Mutating a nanobody against FkpA

The target was the FKBP-type domain of the peptidyl-prolyl isomerase FkpA from Escherichia coli O6:H1.

Target sequence: SDTVVVNYKGTLIDGKEFDNSYTRGEPLSFRLDGVIPGWTEGLKNIKKGGKIKLVIPPELAYGKAGVPGIPPNSTLVFDVELLDVK

Starting nanobody, numbered sequentially rather than by an antibody scheme: DVQLVESGGGLVQPGGSLRLSCAASGFTFSTYNMGWFRQAPGKEREFIGAINWLNDYTFYAVSVKGRFTISRDNSKNTLYLQMNSLRPEDTAVYYCAATLSGLRRSPYYYDYWGQGTLVTVSS

Modelled complex:
């Protein structure tokens, strides 16, 4: 499975941020098979250097589960910049 | 080396209060989401609640909502759990945990874990 290196900002549908790699100060790396399905699917067709906005329904994110900063049944909005694929 | 060290556990009477602390070192505390879990004897580990690194939004399990409060102090690299109105069923070993991102497919996966502190609620 591919590993992606990204900058991203994640918000709830109302604009409240729950994560932001730019504020954190560094890009993050993820295995595509280890992230929420909305990311796995959404990043299939983007190339290195590309940018995409993902609007991910709860069933492709965390559904009814509670995670830090993301209430149950949340739609998530991400702005993602793909820096590298390894 | 990453360390999470819980403290503040002990014996408390039903209806009492207790404040747990989790001292963190070896990573950039202010950019990690933090959570509290507990494990009672003979039971699986239970999620209690968590606090988001960026917006301090907290989320609690139904079993503790309204009784427990999570907070953090980034200047001291410390996570807190204020437990009020304690009940015998709150008896457990309490663990703090840290995770860098909420994007992982497994929602209760955490990168780092403490060794735990025992809380006993009994007359």
């Amino acid at each position: 499975s591919d590993t992606v290196v990204v900058n991203y900002k994640g918000t709830l549908i109302d604009g409240k941020e729950f994560d932001n790699s730019y504020t954190r100060g560094e890009p993050l790396s993820f295995r595509l098979d280890g992230v929420i399905p909305g990311w796995t699917e959404g990043l299939k067709n983007i190339k290195k250097g590309g940018k995409i906005k993902l609007v991910i329904p709860p069933e492709l994110a965390y559904g009814k589960a509670g995670v830090p900063g993301i209430p149950p049944n949340s739609t998530l909005v991400f702005d993602v910049e793909l820096l590298d694929v390894k | 080396d990453v360390q999470l060290v819980e403290s503040g556990g002990g014996l408390v009477q039903p209806g009492g209060s207790l404040r747990l602390s989790c001292a963190a070192s070896g990573f950039t505390f202010s950019t990690y989401n933090m959570g509290w879990f507990r494990q009672a004897p003979g039971k699986e580990r239970e999620f209690i609640g968590a606090i988001n690194w960026l917006n301090d939004y907290t989320f609690y399990a139904v079993s503790v909502k309204g009784r427990f409060t999570i907070s953090r102090d980034n200047s001291k690299n410390t996570l807190y759990l204020q437990m009020n109105s304690l009940r015998p069923e709150d008896t457990a070993v309490y663990y703090c945990a840290a995770t860098l991102s909420g994007l992982r497919r497994s929602p209760y996966y955490y990168d780092y874990w403490g060794q735990g502190t025992l809380v006993t609620v009994s007359s």

All structures, and all verdicts on whether a mutation strengthened, weakened or preserved binding, were computed rather than measured.

The first mutant, D56G with S106D, was predicted to bind far worse than the starting nanobody. It could not be placed reliably on the target. Neither original residue had made a steady contact, so the contacts did not explain the loss.

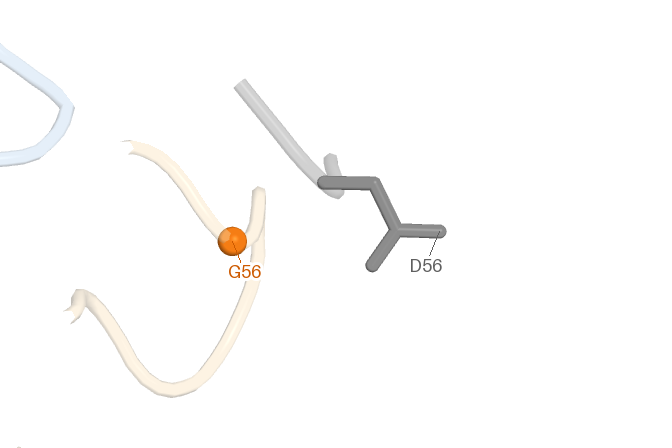
The nanobody's D56G site, with no target residue close enough to draw; close-ups show old side chains in gray, new ones in orange and target residues in blue. The close-ups each come from a single predicted structure, whose polar contacts are dashed; a bond that most other predictions lack is treated as absent in the text.

With R104A and R105L in CDR3, predicted affinity decreased sharply. R104 had hydrogen-bonded through its backbone to target Y62, and R105 had bonded to target G34, V35 and T40. The mutant had no dependable pose, perhaps partly because leucine cannot replace arginine's side-chain hydrogen bonds.

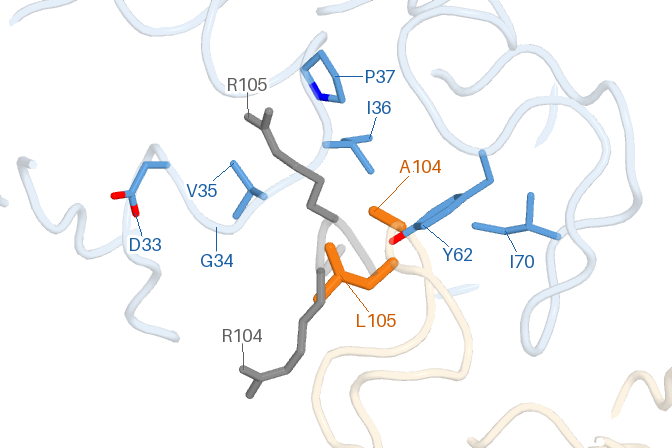
R104A and R105L overlaid on the earlier pose, near target G34, V35 and Y62.

T99I and G102T were predicted to be beneficial, and this mutant became the current lead. T102 kept glycine's backbone bond to target Y62 and added packing against target P68, while nanobody T31 stopped packing against target R24. Position 99 made no steady contact before or after. Threonine may have filled a small gap, though I99 could have contributed by shaping the loop.

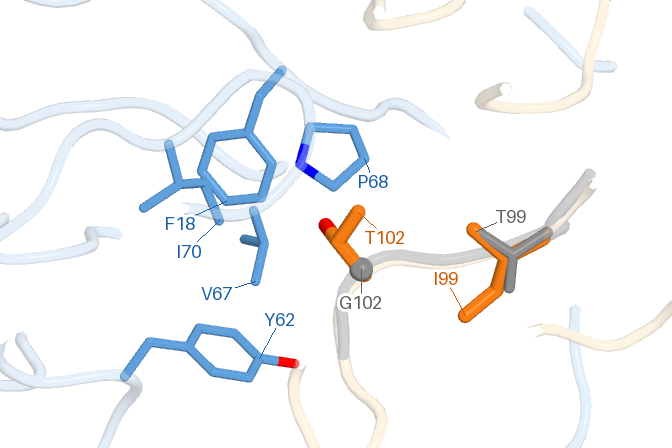
T99I and G102T, with target F18, Y62, V67 and P68.

The pair T102P and R105L was expected to hurt. P102 kept the bond to target Y62 but packed against F18 instead of P68. L105 still lay against target G34 and V35, but lost arginine's hydrogen bonds to D33, V35 and T40. That patch offers backbone oxygens, so it probably suits a side chain that donates hydrogen bonds.

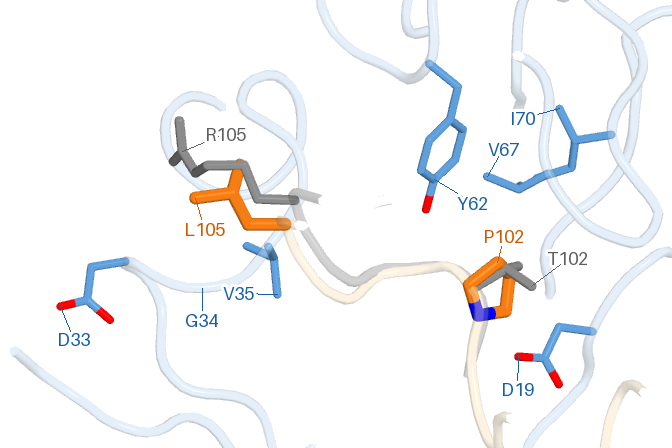
T102P and R105L, with target D33, G34, V35 and Y62.

L54K with R104F gave much lower predicted affinity. K54 formed a salt bridge with target E17 but lost leucine's contact with D19. F104 only grazed the target and lacked the backbone bond to Y62, and nanobody N52 lost its bond to target P68. The new charge pair apparently could not offset these losses.

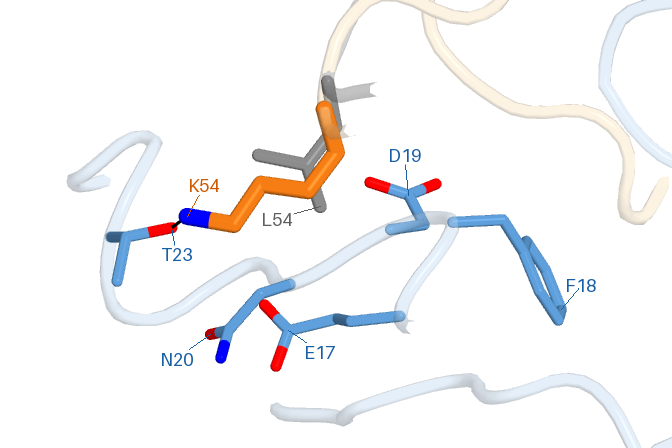
L54K beside target E17, F18 and D19.

Predicted affinity increased with F59H and R104H, and both joined the current lead. H59 touched target P72 as well as G66, while H104 preserved the backbone bond to target Y62. Nearby, nanobody L103 gained packing against target I36 and its own backbone bond to Y62, and T102 reached target V67. CDR3 may have settled more snugly, although S101 lost a bond to target Y8.

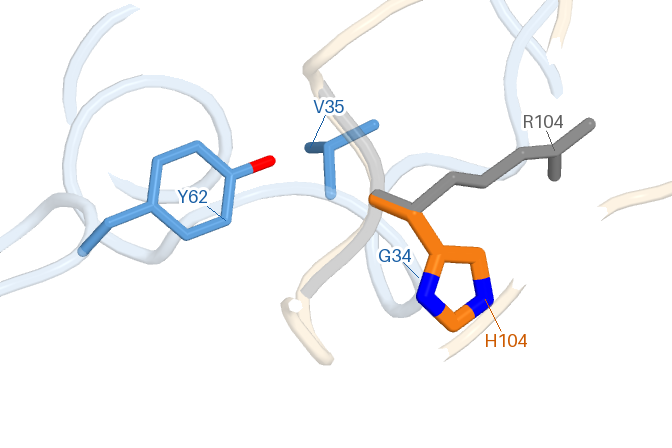
R104H beside target G34, V35 and Y62.

L103E and P107L were predicted to be strongly deleterious, and no reliable complex emerged. L103 had sat among target Y8, F30, I36, W39 and F78, while P107 had rested on target Y62 and A65. Burying a carboxylate in that largely aromatic pocket was probably costly, and losing proline may also have loosened the loop.

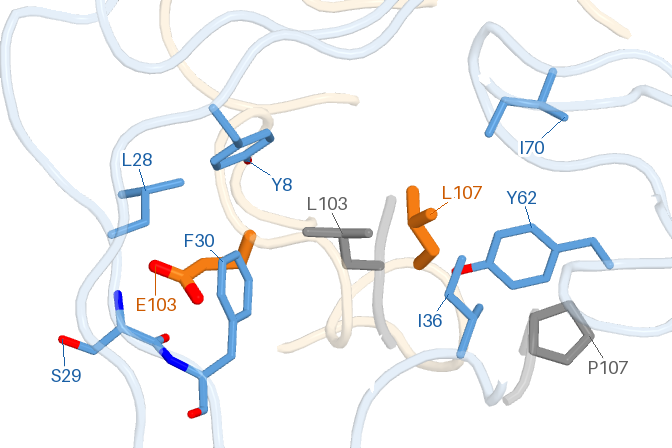
L103E and P107L overlaid on the earlier pose, near target Y8, F30, I36 and Y62.

L54H with L103V was predicted to be neutral, so the current lead stayed. H54 kept leucine's contacts, added a hydrogen bond to target E17 and touched T23. V103 remained against target F30, W39 and F78, gaining V35 but giving up packing with Y8 and I36 and the bond to Y62. The pocket seemed to tolerate a smaller hydrophobic residue, though gains at 54 could have masked a cost.

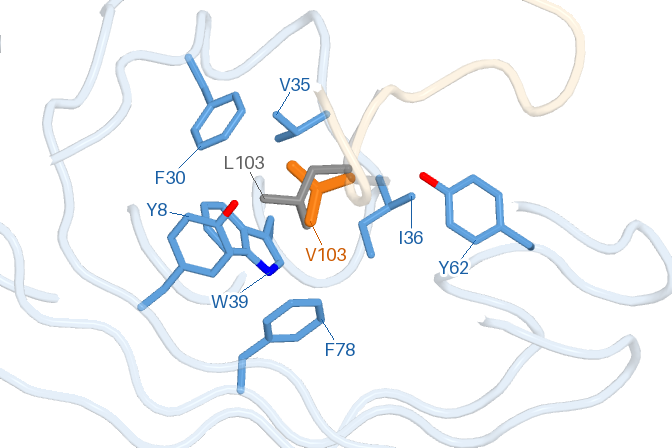
L103V among target Y8, F30, V35, W39 and F78.

The mutant carrying L100D and L103R was predicted to bind much worse, and its position on the target was uncertain. L100 had packed against target R24. Aspartate might in principle pair with that arginine, but the other mutation put a charge where L103 had filled the hydrophobic pocket, the likelier source of trouble.

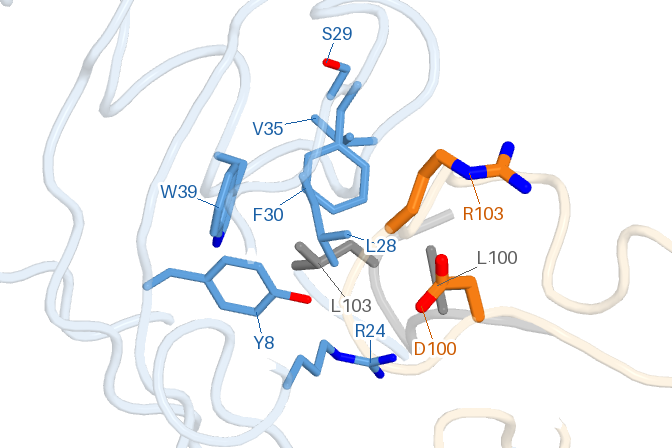
L100D and L103R overlaid on the earlier pose, near target Y8, R24, F30 and W39.

N55V and H59G in CDR2 gave higher predicted affinity and were carried into the current lead. Valine traded asparagine's hydrogen bond to the target E17 backbone for packing against K16, F18 and G69, suggesting that this surface suits a compact nonpolar group. G59 gave up contact with target G66 and P72, but nanobody Y108 now packed against G66 and bonded to its backbone. Removing the histidine may have made room for that tyrosine.

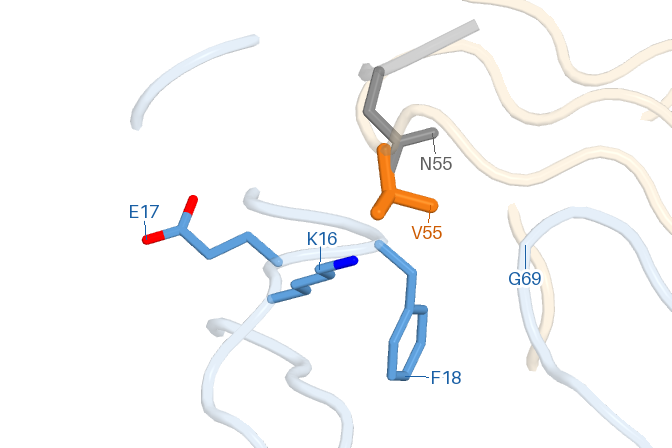
N55V beside target K16, E17, F18 and G69.

A50Y with Y108L was expected to hurt badly. Y50 touched target G69 as well as P68, but L108 made no steady contact, and nanobody F47 also came away from target G66. N52 and V55 lost some packing too. Crowding at 50, the missing tyrosine at 108, or both could have been responsible.

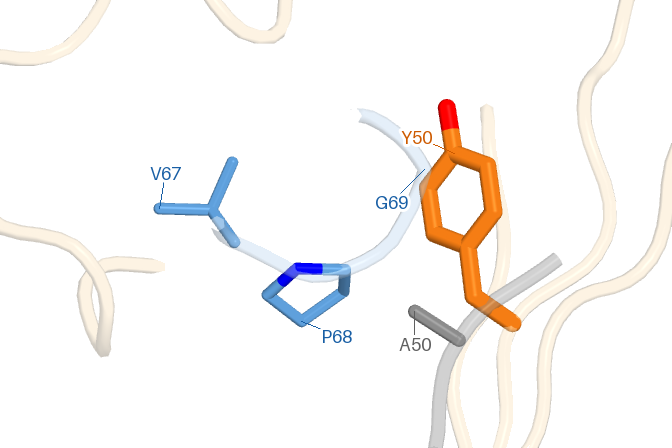
A50Y beside target V67, P68 and G69.

Predicted affinity was far lower with N52D and L54Y. N52 had hydrogen-bonded to the backbones of target F18 and P68. D52 did neither, plausibly because aspartate lacks the amide's donor group. Y54 gained a bond to target E17, but neighboring V55 lost its packing against the target.

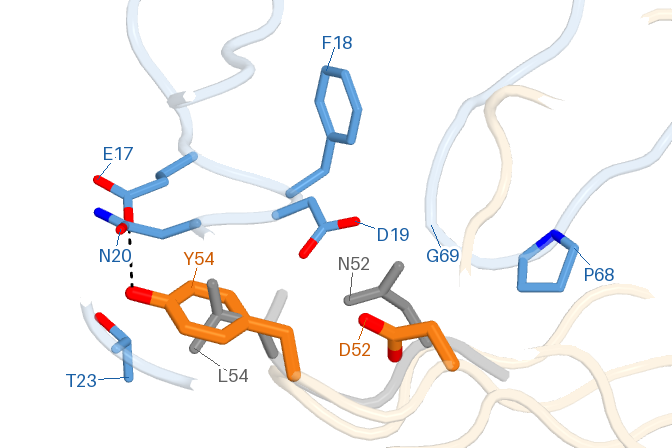
N52D and L54Y, with target E17, F18, T23, P68 and G69.

Combining the reversion V55N with H104Y decreased predicted affinity steeply. The restored asparagine made no steady contact, and nanobody N52 lost its bonds to target F18 and P68. Y104 kept the bond to target Y62 and touched F30, and nanobody D56 formed a salt bridge with target K16, but these gains apparently did not make up for the lost CDR2 contacts.

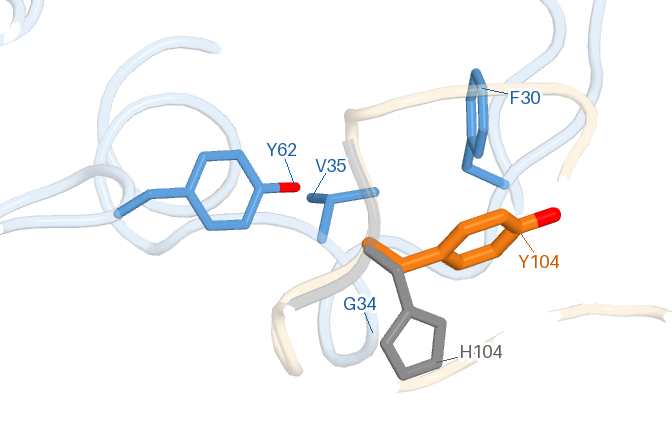
H104Y beside target F30, G34, V35 and Y62.

S101P and Y108E were predicted to be highly deleterious. P101 exchanged serine's contact with target F30 for packing against D19 and R24 and a backbone bond to Y8. E108 lost the tyrosine's hold on target G66, and nanobody F47 again lost contact there, hinting that Y108 supported this edge of the interface.

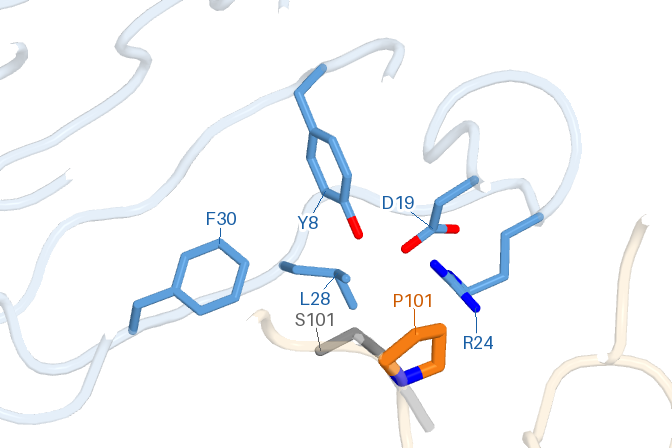
S101P among target Y8, D19, R24 and F30.

With T31Q and Y108K, the nanobody was predicted to bind worse. Q31 kept the backbone bond to target R24, whereas K108 no longer engaged target G66, and N52 and V55 both lost packing. The contacts pointed to position 108 as the more probable cause.

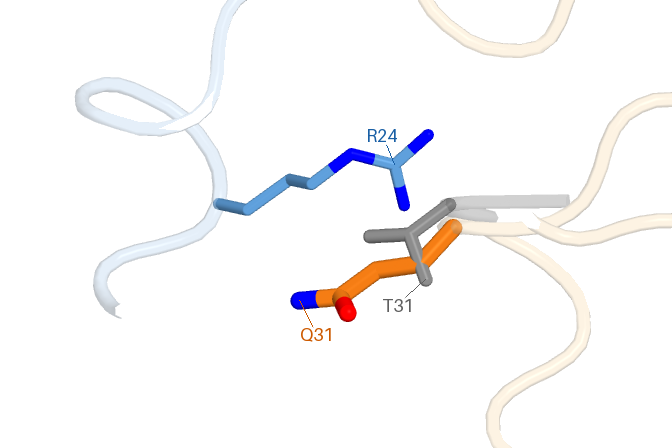
T31Q beside target R24.

L54N with L103R brought a large decrease in predicted affinity, leaving no trustworthy pose. L54 had packed along target E17, F18 and D19, and L103 had occupied the aromatic pocket. As before, a charged side chain was probably a poor match for that pocket, though L54N may have added to the cost.

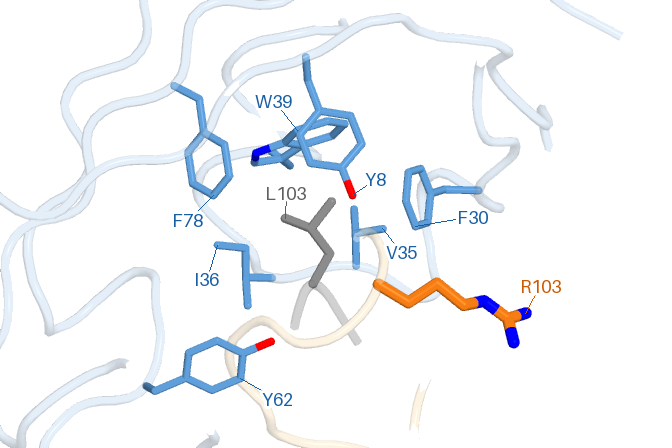
L103R, with target Y8, F30, I36, W39 and F78.

The best design overall was the lead that emerged from N55V and H59G. Relative to the start it carried N55V, F59G, T99I, G102T and R104H, and it was predicted to bind far better, with a confidently modelled interface.

Final sequence: DVQLVESGGGLVQPGGSLRLSCAASGFTFSTYNMGWFRQAPGKEREFIGAINWLVDYTGYAVSVKGRFTISRDNSKNTLYLQMNSLRPEDTAVYYCAAILSTLHRSPYYYDYWGQGTLVTVSS

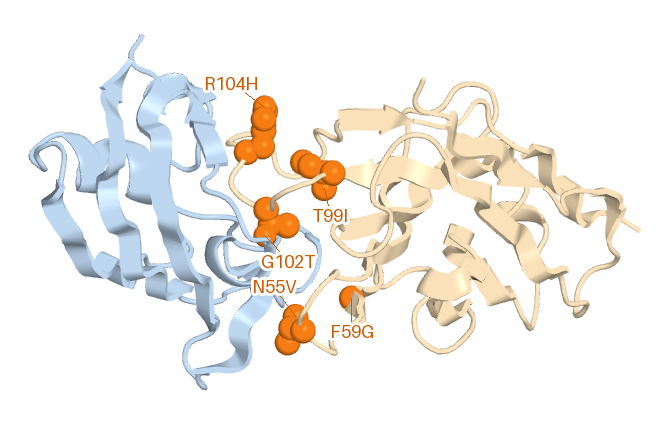
The final complex, with the target in pale blue, the nanobody in pale orange and the side chains that differ from the start as orange spheres.

Because mutations always came in pairs, the lessons for single positions remain inferences. In CDR3, the predictions favored a hydrophobic residue at 103, leucine or possibly valine, in the pocket lined by target F30, W39 and F78. Around it they favored threonine at 102 against target P68, histidine at 104 with its backbone bonded to target Y62, arginine at 105 bonding to target D33, V35 and T40, and tyrosine at 108 on target G66. In CDR2, they favored asparagine at 52 bridging target F18 and P68, leucine or possibly histidine at 54, compact nonpolar valine at 55, and small residues at 50 and 59.

The predictions disfavored mutants with a charge at 103, aspartate at 52, leucine at 105, any tested replacement of Y108, or alanine, phenylalanine or tyrosine at 104. A new salt bridge at the rim was not enough to preserve predicted affinity when established packing and hydrogen bonds to the target backbone were lost.